# Side-chain replacements in a minibinder against phospholipase A2

The target is phospholipase A2 from Simiiformes.

Target sequence: MKDFLPLAWFLACSVPAVQGGLLDLKSMIEKVTGKNALTNYGFYGCYCGWGGRGTPKDGTDRCCWVHDHCYGRLEEKGCNIRTQSYKYRFAWGLVTCEPGPFCHVQLCACDRKLVYCLKRNLWSYNPQYQYFPNILCS

Starting binder: QFSKEEIAELELLEANYNRKEGEMSKKDKATGSKKVKRELLKQASNLQKNFIESLQEIVKKREQ

Predicted complex (target, then binder):
Amino acid sequence: MKDFLPLAWFLACSVPAVQGGLLDLKSMIEKVTGKNALTNYGFYGCYCGWGGRGTPKDGTDRCCWVHDHCYGRLEEKGCNIRTQSYKYRFAWGLVTCEPGPFCHVQLCACDRKLVYCLKRNLWSYNPQYQYFPNILCS
Amino acid sequence: QFSKEEIAELELLEANYNRKEGEMSKKDKATGSKKVKRELLKQASNLQKNFIESLQEIVKKREQ
């Protein structure tokens, strides 16, 4: 019960999130990092994908920790992060969030910050954390 | 958008993952054996890999 958000980040809004913002996030991660989003970040460390507790394992995991909090702040402001999608462009290494309703633009901004952070931390990506059991997060 | 069939597949996949993860968590708490705990960690990682592989197949159908 303390980990209300872990499923929300990846599949907590299972059906609506998959139909809405998850595909946008997946696309953005893959375009910016060059890595498959699901296999590389679906269960990484304590906060990427299914995370929600413990000390982040490394720089990549901290990116996801910050992103979880970014989504949390949007929920506090009344945004439905699970069902909302956005439009963005990717060119020359830059993500540009398209204009739109406040919650759509802010969701895109949360995701943009994540993917830049993930890219900056690719040098220290640790395959040992790729499928990290949640019981080791405390 | 995912079809009703794909939504049902995702719900079953999530339910199966949650059930198996819960069973492993209970076993980990119930045992003092380091050997059993090491095996449970391997099983937990494999469960995650299998979940991701299944999810990828469902998502790939949608991206076509």
């Amino acid at each position: 019960m303390k980990d209300f958000l872990p499923l929300a980040w990846f599949l907590a809004c299972s059906v609506p999130a998959v139909q809405g913002g998850l595909l946008d996030l997946k696309s953005m991660i893959e375009k910016v990092t060059g890595k498959n989003a699901l296999t590389n970040y679906g269960f990484y460390g304590c906060y990427c994908g299914w995370g929600g507790r413990g000390t982040p394992k490394d720089g990549t995991d901290r990116c996801c920790w910050v992103h979880d909090h970014c989504y949390g702040r949007l929920e506090e402001k009344g945004c439905n992060i699970r069902t909302q999608s956005y439009k963005y462009r990717f060119a020359w290494g830059l993500v540009t969030c398209e204009p739109g309703p406040f919650c759509h633009v802010q969701l895109c901004a949360c995701d943009r910050k994540l993917v830049y952070c993930l890219k900056r931390n690719l040098w220290s990506y640790n395959p040992q954390y790729q499928y990290f059991p949640n019981i080791l997060c405390s | 958008q995912f079809s009703k069939e794909e939504i049902a597949e995702l719900e079953l996949l999530e339910a199966n993952y949650n059930r198996k993860e819960g069973e492993m968590s209970k076993k980990d708490k119930a045992t003092g054996s380091k050997k059993v705990k090491r095996e449970l960690l391997k099983q937990a990682s494999n469960l995650q890999k299998n979940f991701i592989e299944s999810l990828q197949e469902i998502v790939k159908k949608r991206e076509q």

Every structure and outcome here reflects a model's prediction of the interface, not a laboratory measurement.

## The central contacts and the first helix

The first variant is I7L+E14T+Q48F. Binder I7 rests on target V15, E14 grazes target L7, L11 and S14, and Q48 lies against target F43 and Y131 while hydrogen bonding to the F132 backbone. The variant is expected to be a far weaker binder than the start, and the model cannot place it reliably. Phenylalanine cannot make glutamine's hydrogen bond, though any of the replacements could be responsible.

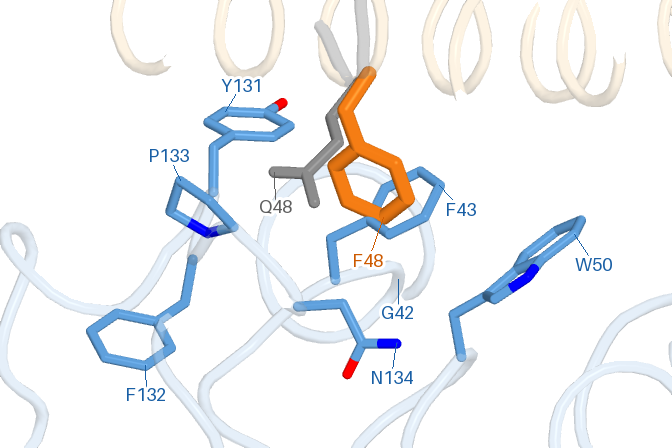
Q48F on the earlier design's pose near target F43, Y131 and F132, with the old side chain gray, the new orange and target residues blue. Dashes in these pictures mark polar contacts in a single prediction; the discussion ignores those that don't recur across predictions.

In F2T+Q48L+K49Q, Q48 changes along with F2, which touches target V18 and L23, and K49, which leans on target Y131. Binding is much less likely, by the model. No dependable pose emerges, and the three effects cannot be separated.

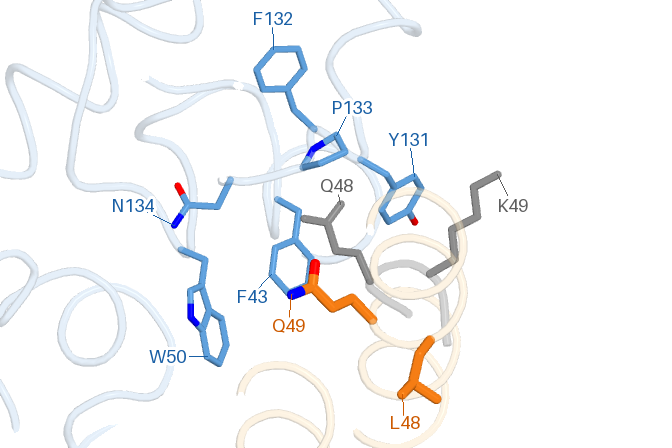
Q48L and K49Q on the earlier design's pose, near target F43, Y131 and F132.

Q1A+E11Y+E14Q alters Q1, which has no lasting contact, E11, which meets target V15, and the lightly engaged E14. The combination is predicted to be strongly deleterious. Its placement is uncertain, and the modest original contacts do not explain so large a loss.

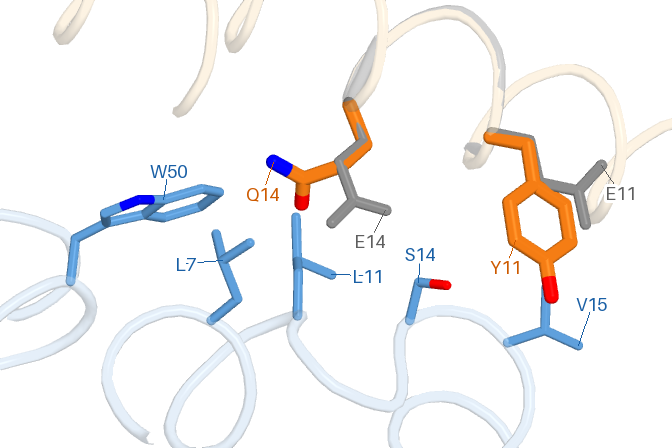
E14Q and E11Y on the earlier design's pose, near target L11, S14 and V15.

Q48L alone replaces the glutamine that bonds to target F132. It is computed to be highly unfavorable, with no reliable pose. Leucine is similar in size but has no amide, which suggests that nonpolar bulk cannot substitute for the hydrogen bond.

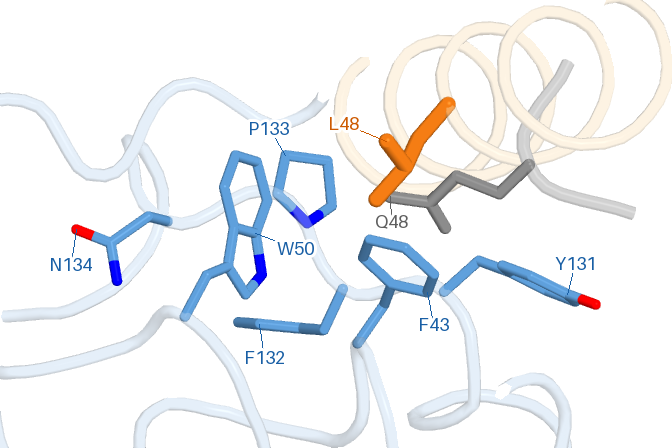
Q48L among target F43, Y131, F132 and P133.

L47A+Q48P+I52A changes the same glutamine, the uninvolved L47, and I52, which nestles among target F10, L38, T39, F43 and Y131. A far weaker binder is expected, and the model finds no convincing arrangement. Proline may disrupt the second helix, while alanine at 52 probably leaves a hydrophobic gap.

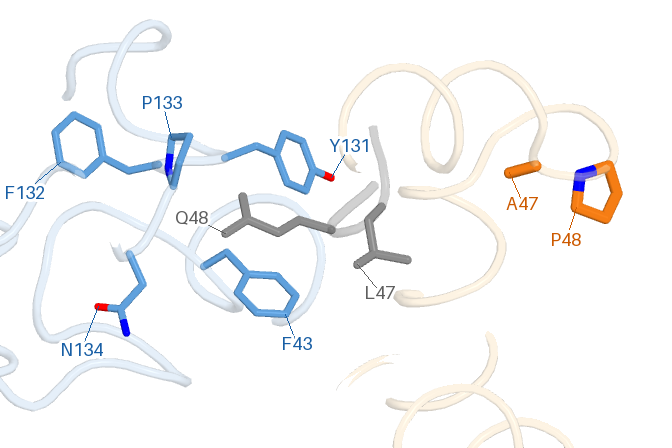
Q48P and L47A on the earlier design's pose, near target F43, Y131 and P133.

Y17L replaces a first-helix tyrosine that lies against target F43 and W50. By the model, this variant is much less likely to bind. It has no trustworthy pose, perhaps because leucine lacks the reach and flat face needed to meet those aromatic rings.

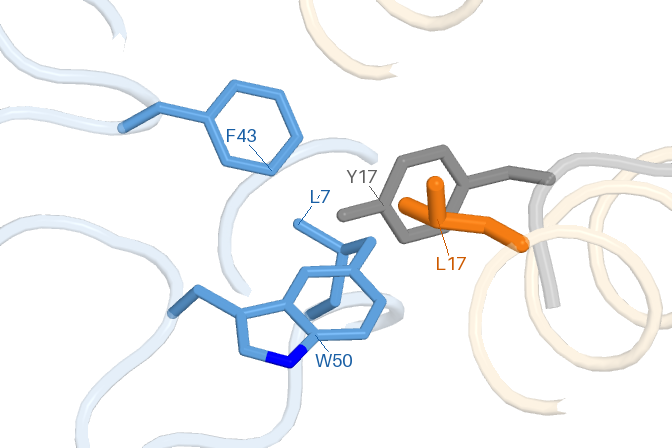
Y17L beside target L7, F43 and W50.

## The C-terminal half of the second helix

R62A shortens an arginine that only brushes target L23. The replacement is predicted to be beneficial, and this variant becomes the running best. A62 makes no persistent contact, while binder Q1 now reaches target Q19. Alanine favors helices, and removing a long, charged chain beside a leucine may also help.

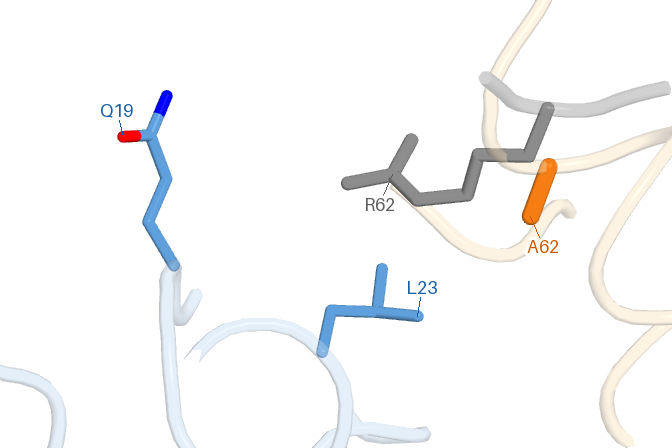
R62A with target Q19 and L23.

V59D puts an acid in place of the valine resting on target K26. It is computed to be very unfavorable, and the binder's position becomes uncertain. Although aspartate might seem a natural partner for lysine, valine probably uses the lysine's hydrocarbon stem, where a charge would be costly to bury.

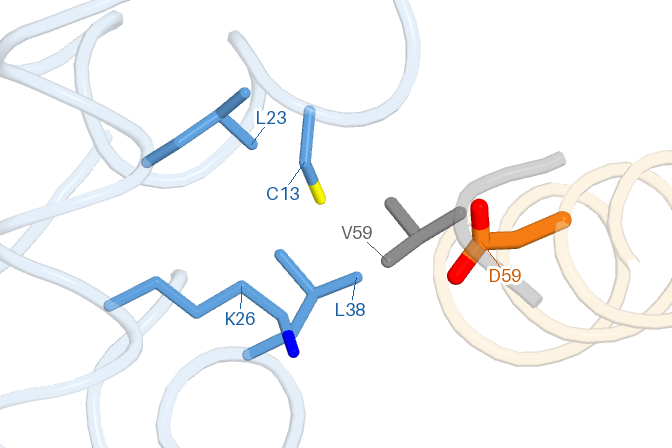
V59D near target L23, K26 and L38.

F51Y adds a hydroxyl to a ring that contacts target F43. The prediction is neutral, so F51 stays. Y51 touches target F43 and W50, binder F2 gains target L22, and Q1 loses target Q19. The retained ring seems to do the work, with little gained from the hydroxyl.

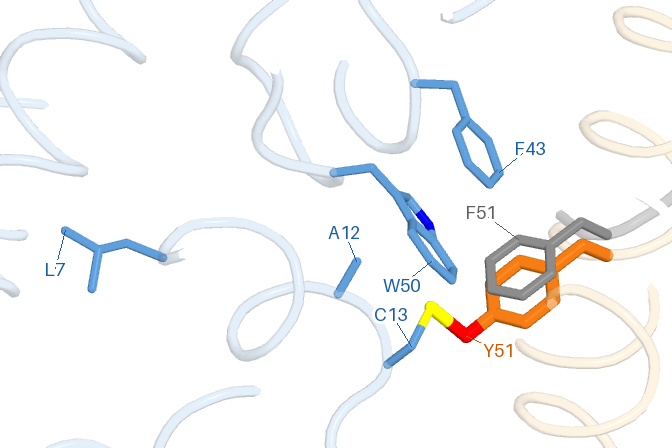
F51Y beside target F43 and W50.

## Around the target's aromatic patch and C-terminal segment

M24L exchanges a first-helix methionine that has no regular partner on the target. The variant is expected to be a stronger binder, and M24L joins R62A in the running best. L24 just grazes target I135, and the contact between binder Q1 and target Q19 disappears. These contacts explain little, but a less flexible hydrophobic side chain may steady this edge.

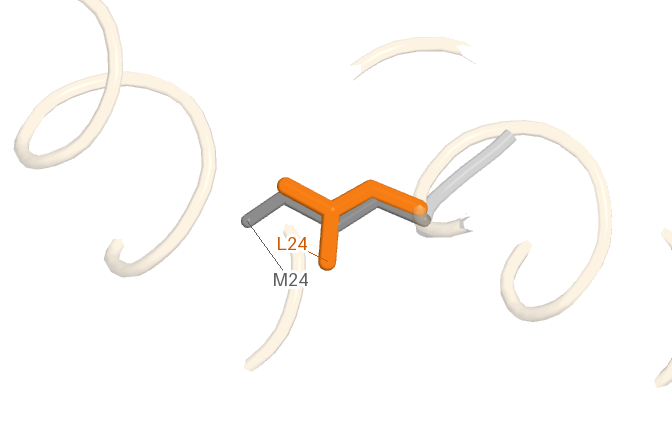
M24L, with no target residue close enough to be drawn.

E14L+Q48Y+E63W replaces E14, now against target S14, the hydrogen-bonding Q48, and E63, which forms a salt bridge with target K26. The set is predicted to be severely deleterious and yields no credible pose. Giving up both the amide and the charge pair is a plausible cause.

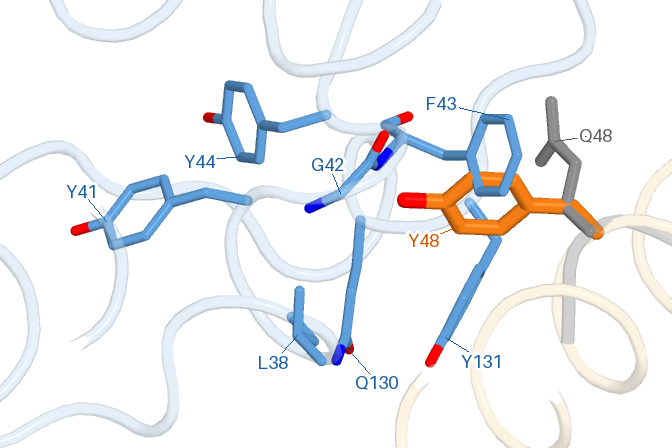
Q48Y on the earlier design's pose, near target G42, F43 and Y131.

E14Y+Y17I+Q56S changes residues that touch target S14, F43 and L38, respectively. The model rates binding as much less likely. The binder shifts, and Y14 contacts target L11 and A12, hydrogen bonding to the L11 backbone. Binder I17 and S56 only skim target L5 and L38, while D28 loses target I135 and F51 loses target W50. The new bond apparently cannot repay the lost packing.

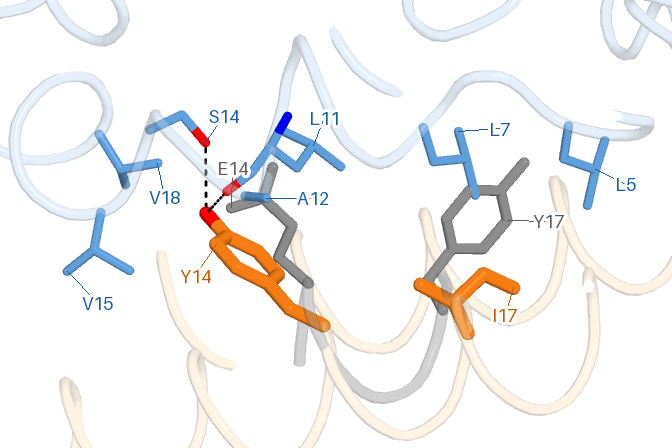
E14Y and Y17I near target L5, L11 and A12.

K49G removes the side chain lying on target Y131. A much weaker binder is expected. G49 holds no contact, the pose moves, and binder S45 loses its hydrogen bond to the target Y131 backbone, although Q1, F2 and E14 pick up target Q19, V15 and W50. Glycine probably both uncovers Y131 and loosens the helix.

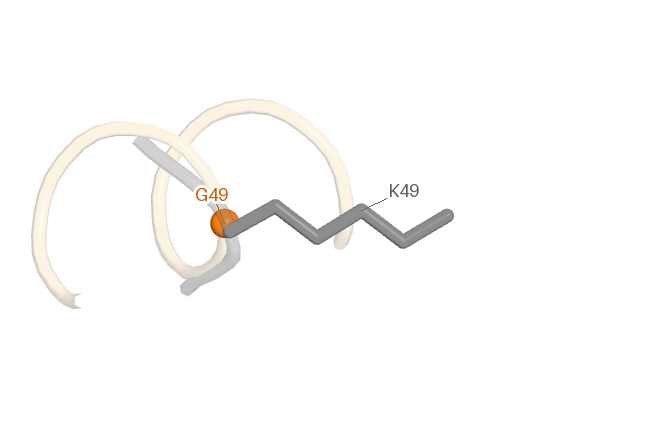
K49G with the old binder laid onto the new pose and no target residue close enough to be drawn.

E11Y now comes alone, at a position with no sustained target contact in the running best. It is computed to be neutral and is not kept. Y11 also finds no partner, though binder I7 gains target P16. This hints that Q1A or E14Q drove the earlier loss, but the background has since changed.

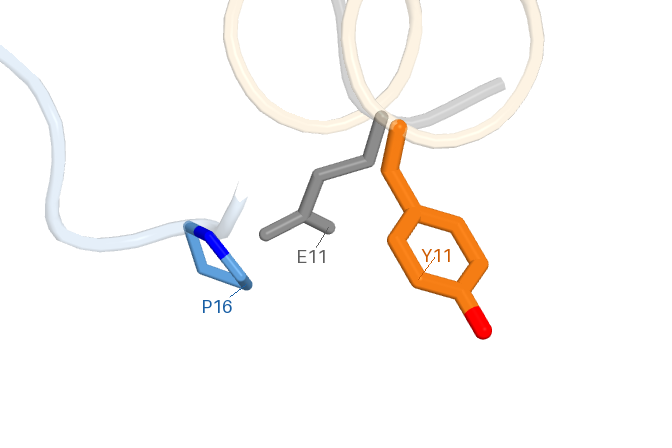
E11Y near target P16.

Q48V puts a short, branched side chain at the position touching target F43, Y131 and F132. The prediction is strongly deleterious. V48 still meets both F43 and Y131 but loses the F132 hydrogen bond; binder I52 also loses target L38, while Y17 gains target W50. As with Q48L, the missing amide is the likely problem.

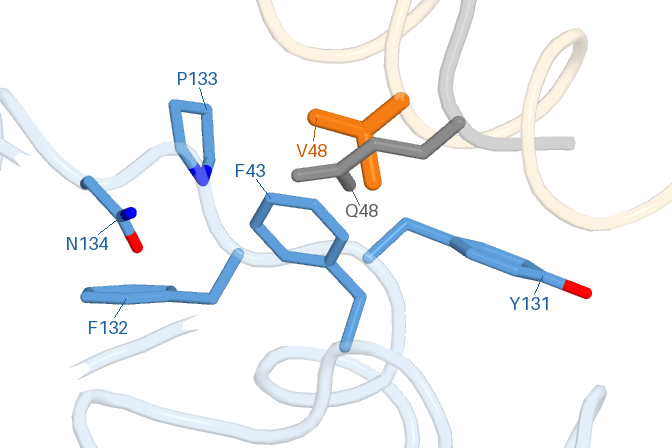
Q48V among target F43, Y131 and F132.

## The flanks of the interface

D28Y+L40I+K49F changes D28, on target I135, L40, which has no stable contact, and K49, on target Y131. This variant is more likely to bind, by the model, and all three replacements enter the running best. Y28 and F49 keep the same partners, I40 brushes target I135, and binder I52 adds target G42. Rings may suit these largely nonpolar surfaces better than charges do, but no single replacement can be credited.

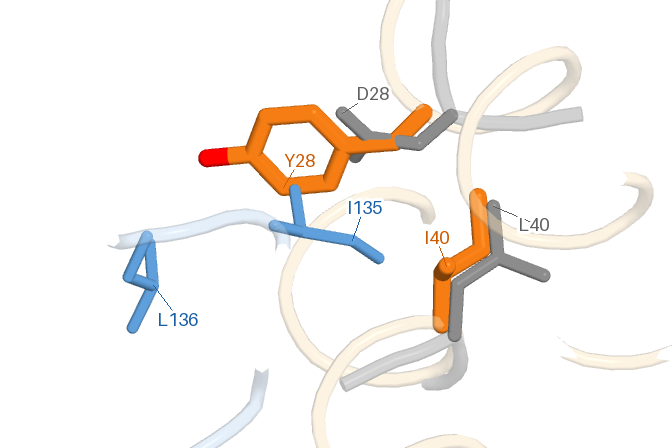
D28Y and L40I beside target I135 and L136.

F2I+E14T+Y28T alters F2, now against target Q19, L22 and L23, E14, now hydrogen bonded to target W50, and Y28, on target I135. Together they are computed to be highly unfavorable. In a shifted pose, I2 merely grazes target L11, T14 touches W50 without the bond, and T28 stays on I135. Binder I52 and V59 lose target G42 and L23, respectively. The smaller side chains may anchor the binder less well.

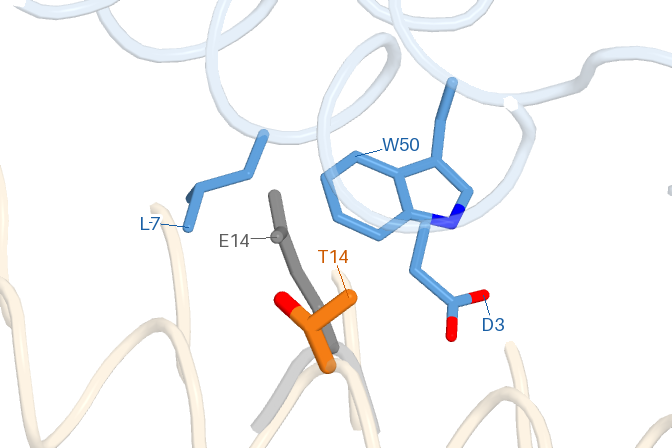
E14T near target D3, L7 and W50, with the old binder laid onto the new pose.

V59Y enlarges the valine that now sits among target L23, K26 and L38. The variant is expected to be a weaker binder. Y59 keeps all those neighbors, so the contacts give no clear reason, but the site may fit a compact side chain better.

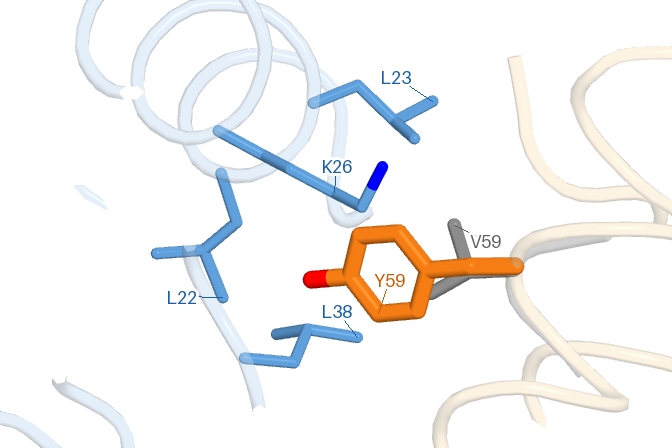
V59Y among target L22, L23, K26 and L38.

L24R+Q56L+A62M replaces Q56, which rests on target L38, and L24 and A62, which lightly touch target I135 and L23. By the model, binding becomes far less likely. R24 has no lasting contact, L56 keeps L38, and M62 settles on L23. Binder I52, L55 and V59 lose target G42, W50 and L23, while I7 and Y17 gain target V15 and W50. Arginine may suit its nonpolar surroundings poorly, or methionine may displace V59.

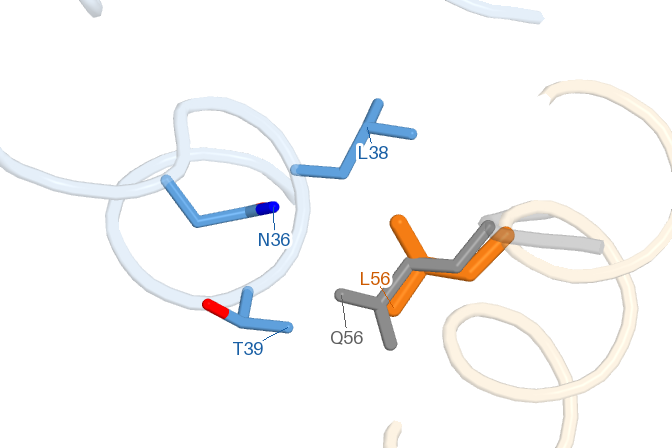
Q56L near target N36, L38 and T39.

## The interface as a whole

The best design carries M24L+D28Y+L40I+K49F+R62A and is expected to be a far stronger binder than the start.

Final sequence: QFSKEEIAELELLEANYNRKEGELSKKYKATGSKKVKREILKQASNLQFNFIESLQEIVKKAEQ

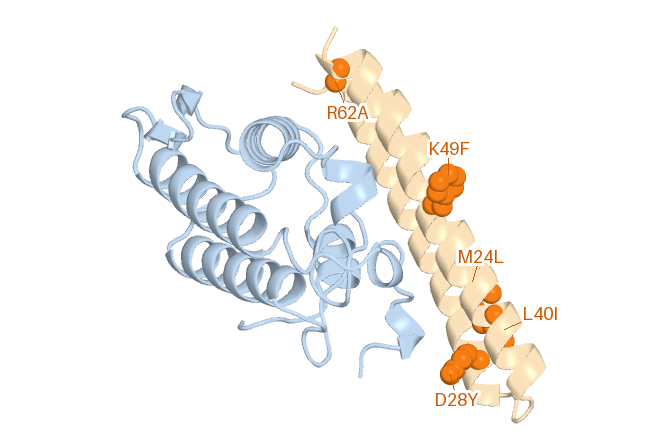
The final complex, with the target pale blue, the binder pale orange and side chains that differ from the start as orange spheres.

The predictions favor a second helix that combines hydrogen bonds to the target backbone with hydrophobic packing. Glutamine at binder position 48, bonded to target F132, is the clearest preference, and S45 bonds to target Y131 nearby. Single replacements also support tyrosine at 17 and either phenylalanine or tyrosine at 51 against target F43, a side chain at 49 that covers target Y131, compact valine at 59, leucine at 24 and alanine at 62.

In the modelled complex, binder Y28 and L41 cover target I135, I52 spans target L38, F43 and Y131, and F2 lies on target L22 and L23. Binder E14 bonds to target W50, and E63 pairs with target K26. None of these binder positions is tested alone, so their individual importance is less certain.

The predictions disfavor hydrophobic substitutes for binder Q48, aliphatic residues at 17, glycine at 49, and an acid or a bulky ring at 59.